The starting design is a 63-residue minibinder with three helices, set against a ribosomal-protein-alanine acetyltransferase from Lactobacillales.

Starting design: MKVKFKLPFTNLEDFEEYFKGDFTPEEKEKIREKFLELMKEIEEGKYSSKDPEKQFEFFQRLL

Target, possibly one domain of the full protein: MTTIAPLTQNNAELIANTWHYDGIYNFYDMSSDPEDYEEILSPKLRANHYFQVVAEGQLTGFFMVEPTDQPSIVEVGLGMKPSLTDQGKGQQFVQLILAFVNTHYHPETVIFDVAEFNIRAQTCYRNLGFMPVKRHWQATNGGQYPFVEMQLILNTDSDHH

Nothing here comes from an experiment: the structures and all effects on binding are computed.

The binder's opening loop runs along a target strand, with K4 and K6 making backbone hydrogen bonds to target I4, while F5 lies among target I4, A5, P6, F51 and F100. Binder P8, Y18 and F59 also gather around target P6. Binder D22, F23 and E27 meet target S42, P43 and K44. In the third helix, F56 faces an aromatic patch that includes target H104 and Y105, and Q60 joins the terminal L63 against target N48.

The first mutant changes P to E at position 8 and F to W at position 59, and predicted binding is about the same. E8 gives up the proline's contact with target P6, while W59 keeps target P6 and N48 but loses F51. New packing by binder L7 and Y18 may compensate. The starting sequence remains the working design.

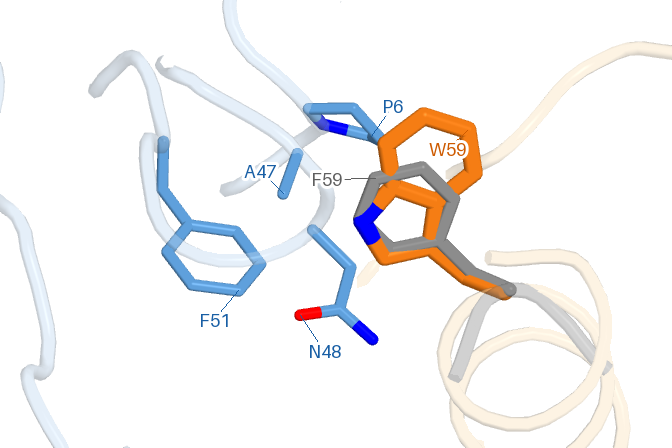
F to W at position 59 near target P6, A47, N48 and F51, with the old side chain gray, the new one orange and target residues blue. Here and below, any dashes link polar atoms that lie close in one sampled model; the text counts only contacts that most of the models share.

Changing Y to F at position 18 and L to F at position 63 brings a predicted gain. Without its hydroxyl, residue 18 loses a hydrogen bond to the backbone of target L7, but its ring now touches target T8 as well as P6. F63 covers target A47 and N48, as the leucine did. Better nonpolar packing at either site could be responsible, and both mutations are kept.

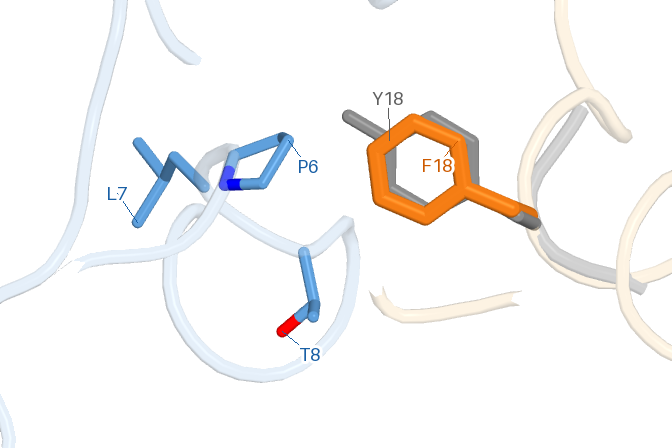
Y to F at position 18, beside target P6, L7 and T8.

With K to V at position 4, F to S at position 5 and F to Y at position 59, predicted binding is weaker. The binder cannot be placed reliably, so its new contacts are unknown. One plausible cause is that a small, polar serine cannot fill the phenylalanine's place against target F51 and F100.

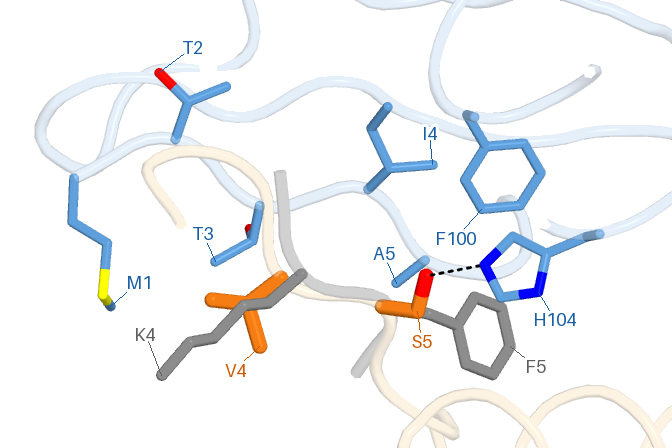
F to S at position 5 and K to V at position 4, near target T3, I4, A5 and F100.

A mutant carrying K to F at position 4 and D to I at position 22 underperforms in silico. No dependable binding arrangement emerges. In the working design, D22 hydrogen-bonds to target S42 and the backbone of K44, which an isoleucine side chain cannot do.

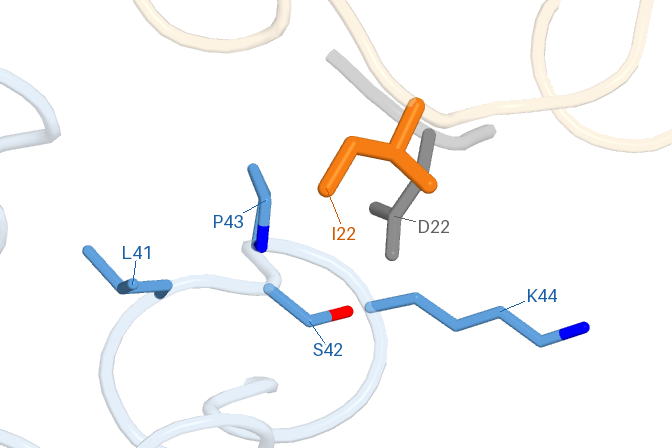
D to I at position 22, with target L41, S42, P43 and K44.

Together, M to F at position 1, F to M at position 18 and E to K at position 27 produce a large predicted loss. The old residues touch target Q95 and L96, P6 and T8, and K44, respectively. The mutant's placement is uncertain, but lysine would replace a salt bridge to target K44 with a like charge.

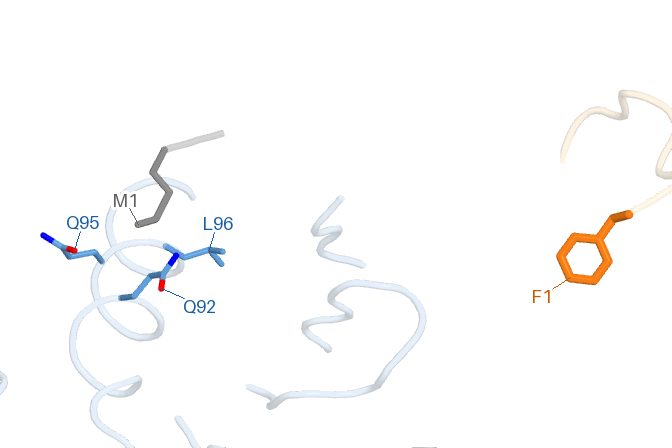
M to F at position 1, overlaid on the earlier design's pose near target Q92, Q95 and L96.

For K to V at position 6 and K to D at position 50, the predicted effect is positive. V6 retains the backbone hydrogen bond to target I4 and adds packing against target T3. Valine's branched side chain suits an extended backbone, which may help, although D50 could contribute without steadily touching the target. Both enter the working design.

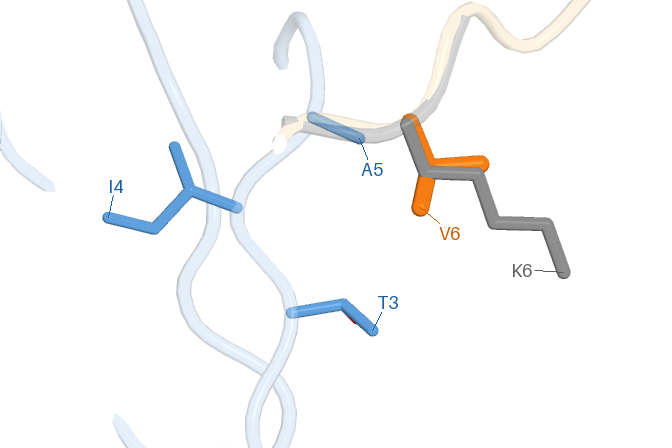
K to V at position 6, alongside target T3, I4 and A5.

The next mutant combines L to Y at position 38, Y to F at position 47 and F to M at position 58, and it outperforms the working design in silico. None of these positions makes lasting contact with the target before or after, so the contacts do not explain the gain. All three are carried forward.

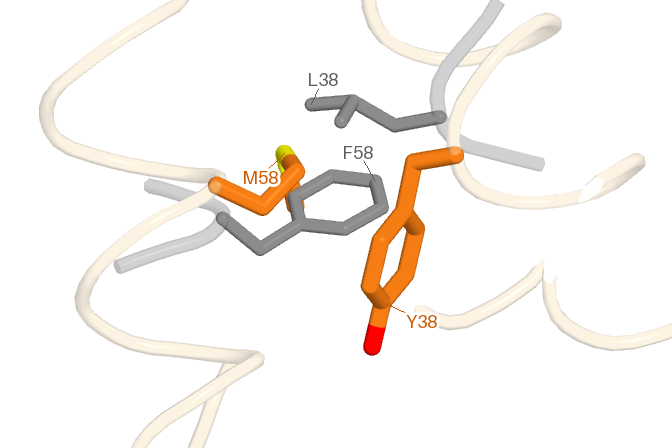
L to Y at position 38 and F to M at position 58, with no target residue near enough to draw.

Predicted binding is much weaker with F to M at position 18 and F to W at position 56. M18 keeps target P6 but loses T8, while W56 meets the same target residues as before: F51, F100, H104 and Y105. Binder Q60 also stops packing against target N48. Both mutants containing M18 fare badly, suggesting a preference for a ring there, though neither isolates it.

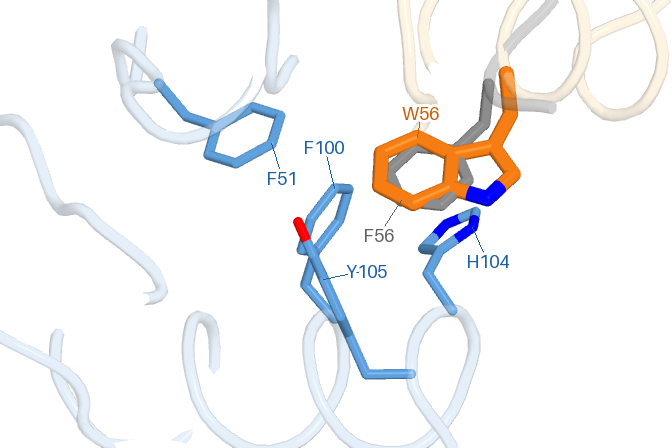
F to W at position 56, among target F51, F100, H104 and Y105.

Mutating F to M at position 5 and P to S at position 52 makes predicted binding stronger. M5 keeps target P6, F51 and F100, loses A5, and reaches H104 with both packing and a backbone hydrogen bond. S52 only grazes that histidine. Binder V3 gains contacts with target A99 and T103, while binder K4 loses its bond to target I4. A flexible but still hydrophobic side chain may let the loop settle toward the target helix. Both mutations stay.

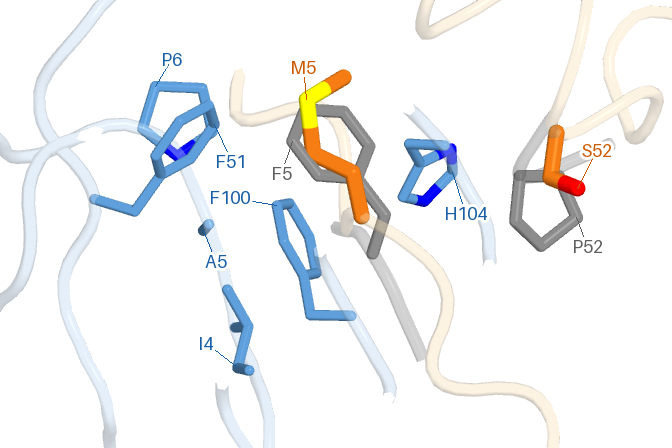
F to M at position 5 and P to S at position 52, with target P6, F51, F100 and H104.

The pairing of F to W at position 18 with F to A at position 59 has a strongly negative predicted effect. W18 touches target T8 as well as P6, but A59 hardly reaches target P6 and N48, where the ring used to lie. The binder's backbone hydrogen bonds to target T103 and H104 also disappear. Lost bulk at position 59 is a likely contributor.

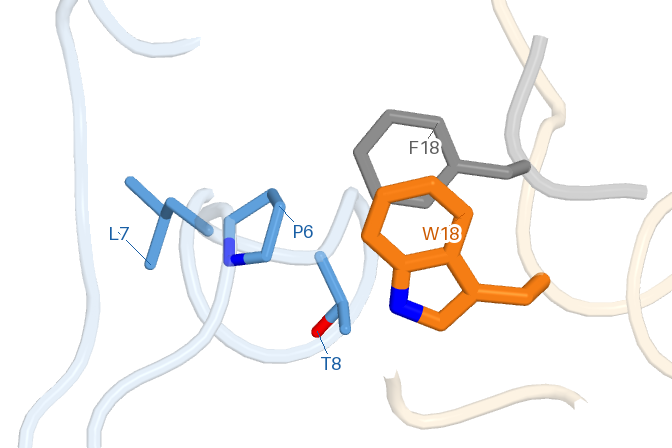
F to W at position 18, beside target P6, L7 and T8.

A mutant with K to R at position 20 and E to L at position 27 underperforms by a wide margin in silico. Where K20 merely brushes target P43, R20 packs against target Q9, hydrogen-bonds to N10 and forms a salt bridge with E13. L27, however, loses target K44 altogether. The new contacts apparently cannot make up for that salt bridge and for packing lost in the opening loop.

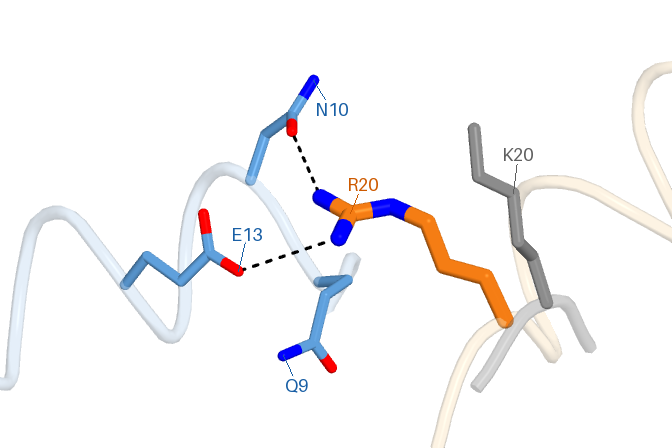
K to R at position 20, facing target Q9, N10 and E13.

Introducing P to Y at position 8, D to Y at position 22 and E to W at position 27 gives a large predicted loss. The complex cannot be modelled with confidence. Bulky rings replace both acidic groups that engage target S42 and K44, probably dismantling that polar anchor.

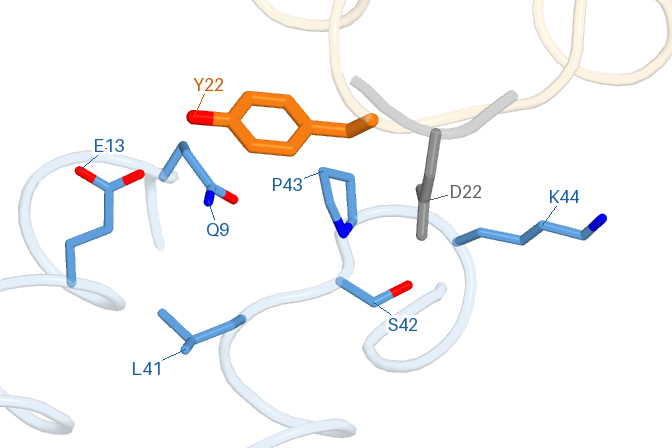
D to Y at position 22, overlaid on the earlier design's pose near target S42, P43 and K44.

When P to Y at position 8 comes with F to V at position 23, predicted binding is far weaker. Again there is no trustworthy placement. Valine may be too short to cover target P43 and K44 as F23 does, and tyrosine may fit poorly where the proline meets target P6.

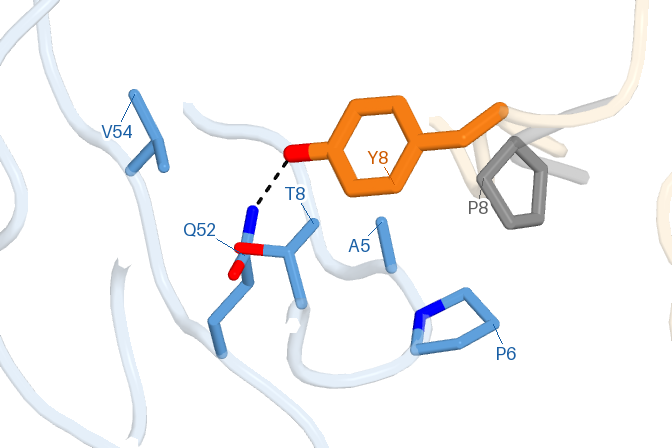
P to Y at position 8, near target A5, P6 and T8.

Changing K to E at position 2 and E to Q at position 53 results in a predicted loss. Residue 53 trades a glancing contact with target H106 for a hydrogen bond to H104. But E2 loses the lysine's packing against target T103, and binder V3 loses target A99, F100 and T103, suggesting that the start of the chain loosens.

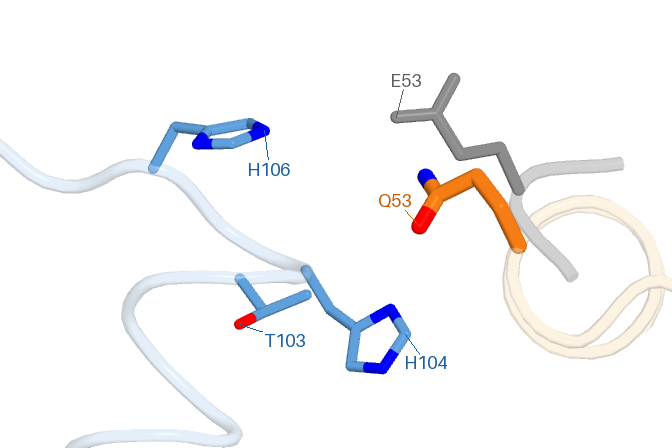
E to Q at position 53, with target T103, H104 and H106.

For F to W at position 23, E to Q at position 27 and F to K at position 59, the predicted effect is strongly negative. How this mutant sits is unresolved. Glutamine lacks the charge that pairs with target K44, and lysine puts a charge where a ring covered target P6, so several causes are possible.

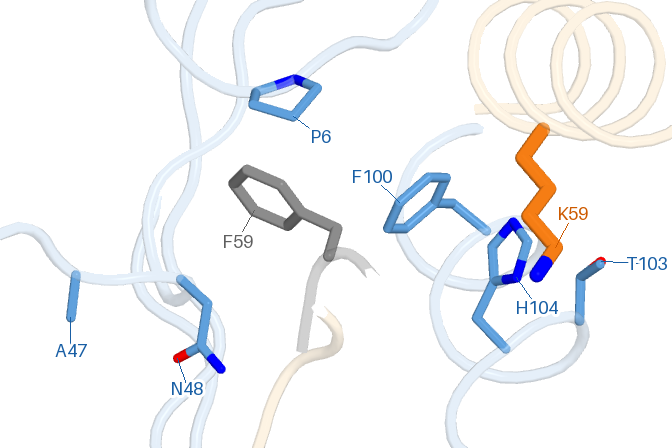
F to K at position 59, overlaid on the earlier design's pose near target P6, A47 and N48.

With F to Q at position 56 and Q to M at position 60, the design greatly underperforms in silico. Q56 retains target H104 but loses Y105. M60 picks up that tyrosine and keeps its contacts with target N48, while binder M5 loses target H104. The aromatic patch may need a ring opposite it.

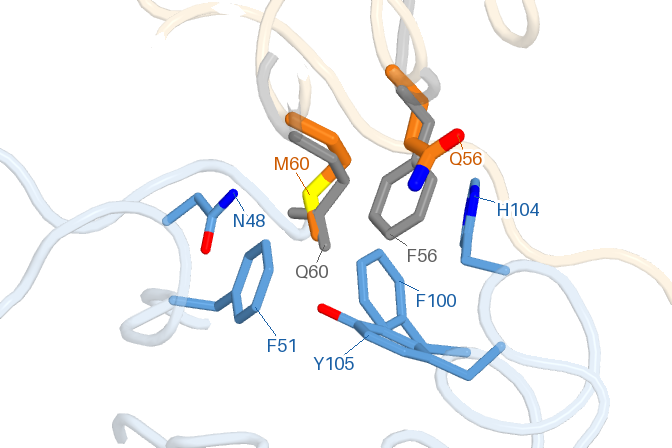
Q to M at position 60 and F to Q at position 56, with target N48, H104 and Y105.

Predicted binding is weaker after E to R at position 27 and Q to K at position 60. R27 has no lasting target contact, so the salt bridge to target K44 is gone. K60 adds hydrogen bonds to target N48 and Y105, which may soften the loss.

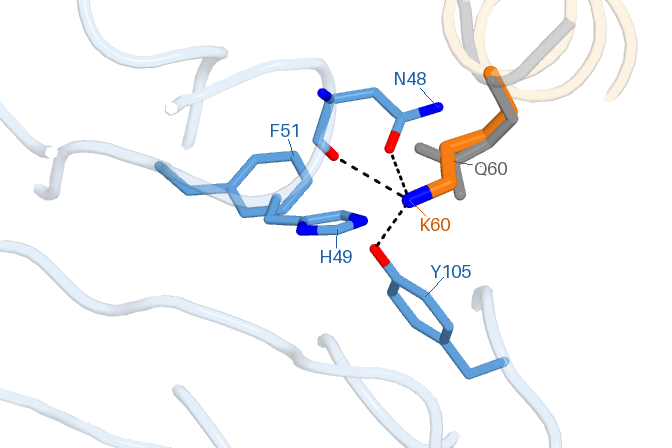
Q to K at position 60, near target N48, H49, F51 and Y105.

Combining K to M at position 2 with F to H at position 59 leads to a large predicted loss. M2 lets go of target T103, and binder V3 and M5 lose their hydrogen bonds to the target helix. H59 still touches target P6 and N48, but its smaller, more polar ring may suit them less well.

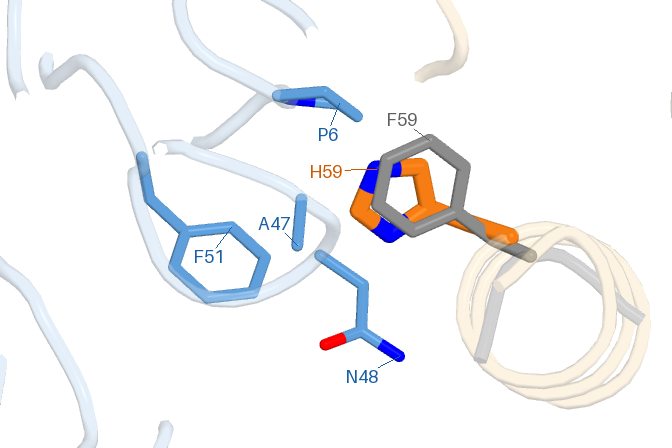
F to H at position 59, with target P6, A47, N48 and F51.

The best design overall is therefore the working design carrying M5, V6, F18, Y38, F47, D50, S52, M58 and F63. Its predicted binding is far stronger than that of the start, and its interface is modelled with confidence.

Final design: MKVKMVLPFTNLEDFEEFFKGDFTPEEKEKIREKFLEYMKEIEEGKFSSDDSEKQFEMFQRLF

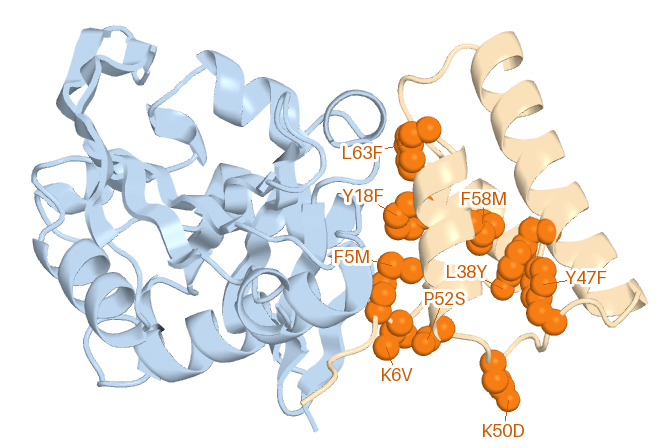
The whole final complex, with the target pale blue, the binder pale orange and side chains that differ from the start as orange spheres.

Because every mutant changes several residues, preferences at single positions remain inferences. The predictions favor an extended binder loop that hydrogen-bonds through its backbone to target I4, T103 and H104, with hydrophobic side chains at positions 3, 5 and 6, here valine, methionine and valine. Around target P6, they favor phenylalanine at positions 18 and 59. Tryptophan appears tolerable at 59, whereas mutants with small, charged or more polar residues there all lose ground.

Around target S42 to K44, the predictions favor a hydrogen-bonding aspartate at position 22, phenylalanine at 23 and a negative charge at 27, since every mutant that replaces E27 underperforms in silico. Binder F56 against target H104 and Y105, with Q60 and F63 around target N48, completes the interface. The modelled outcomes argue against a small polar residue at position 5, against replacing the phenylalanines at 18, 23 or 56, even with a larger ring, and against trading the salt bridge to target K44 for new polar contacts elsewhere.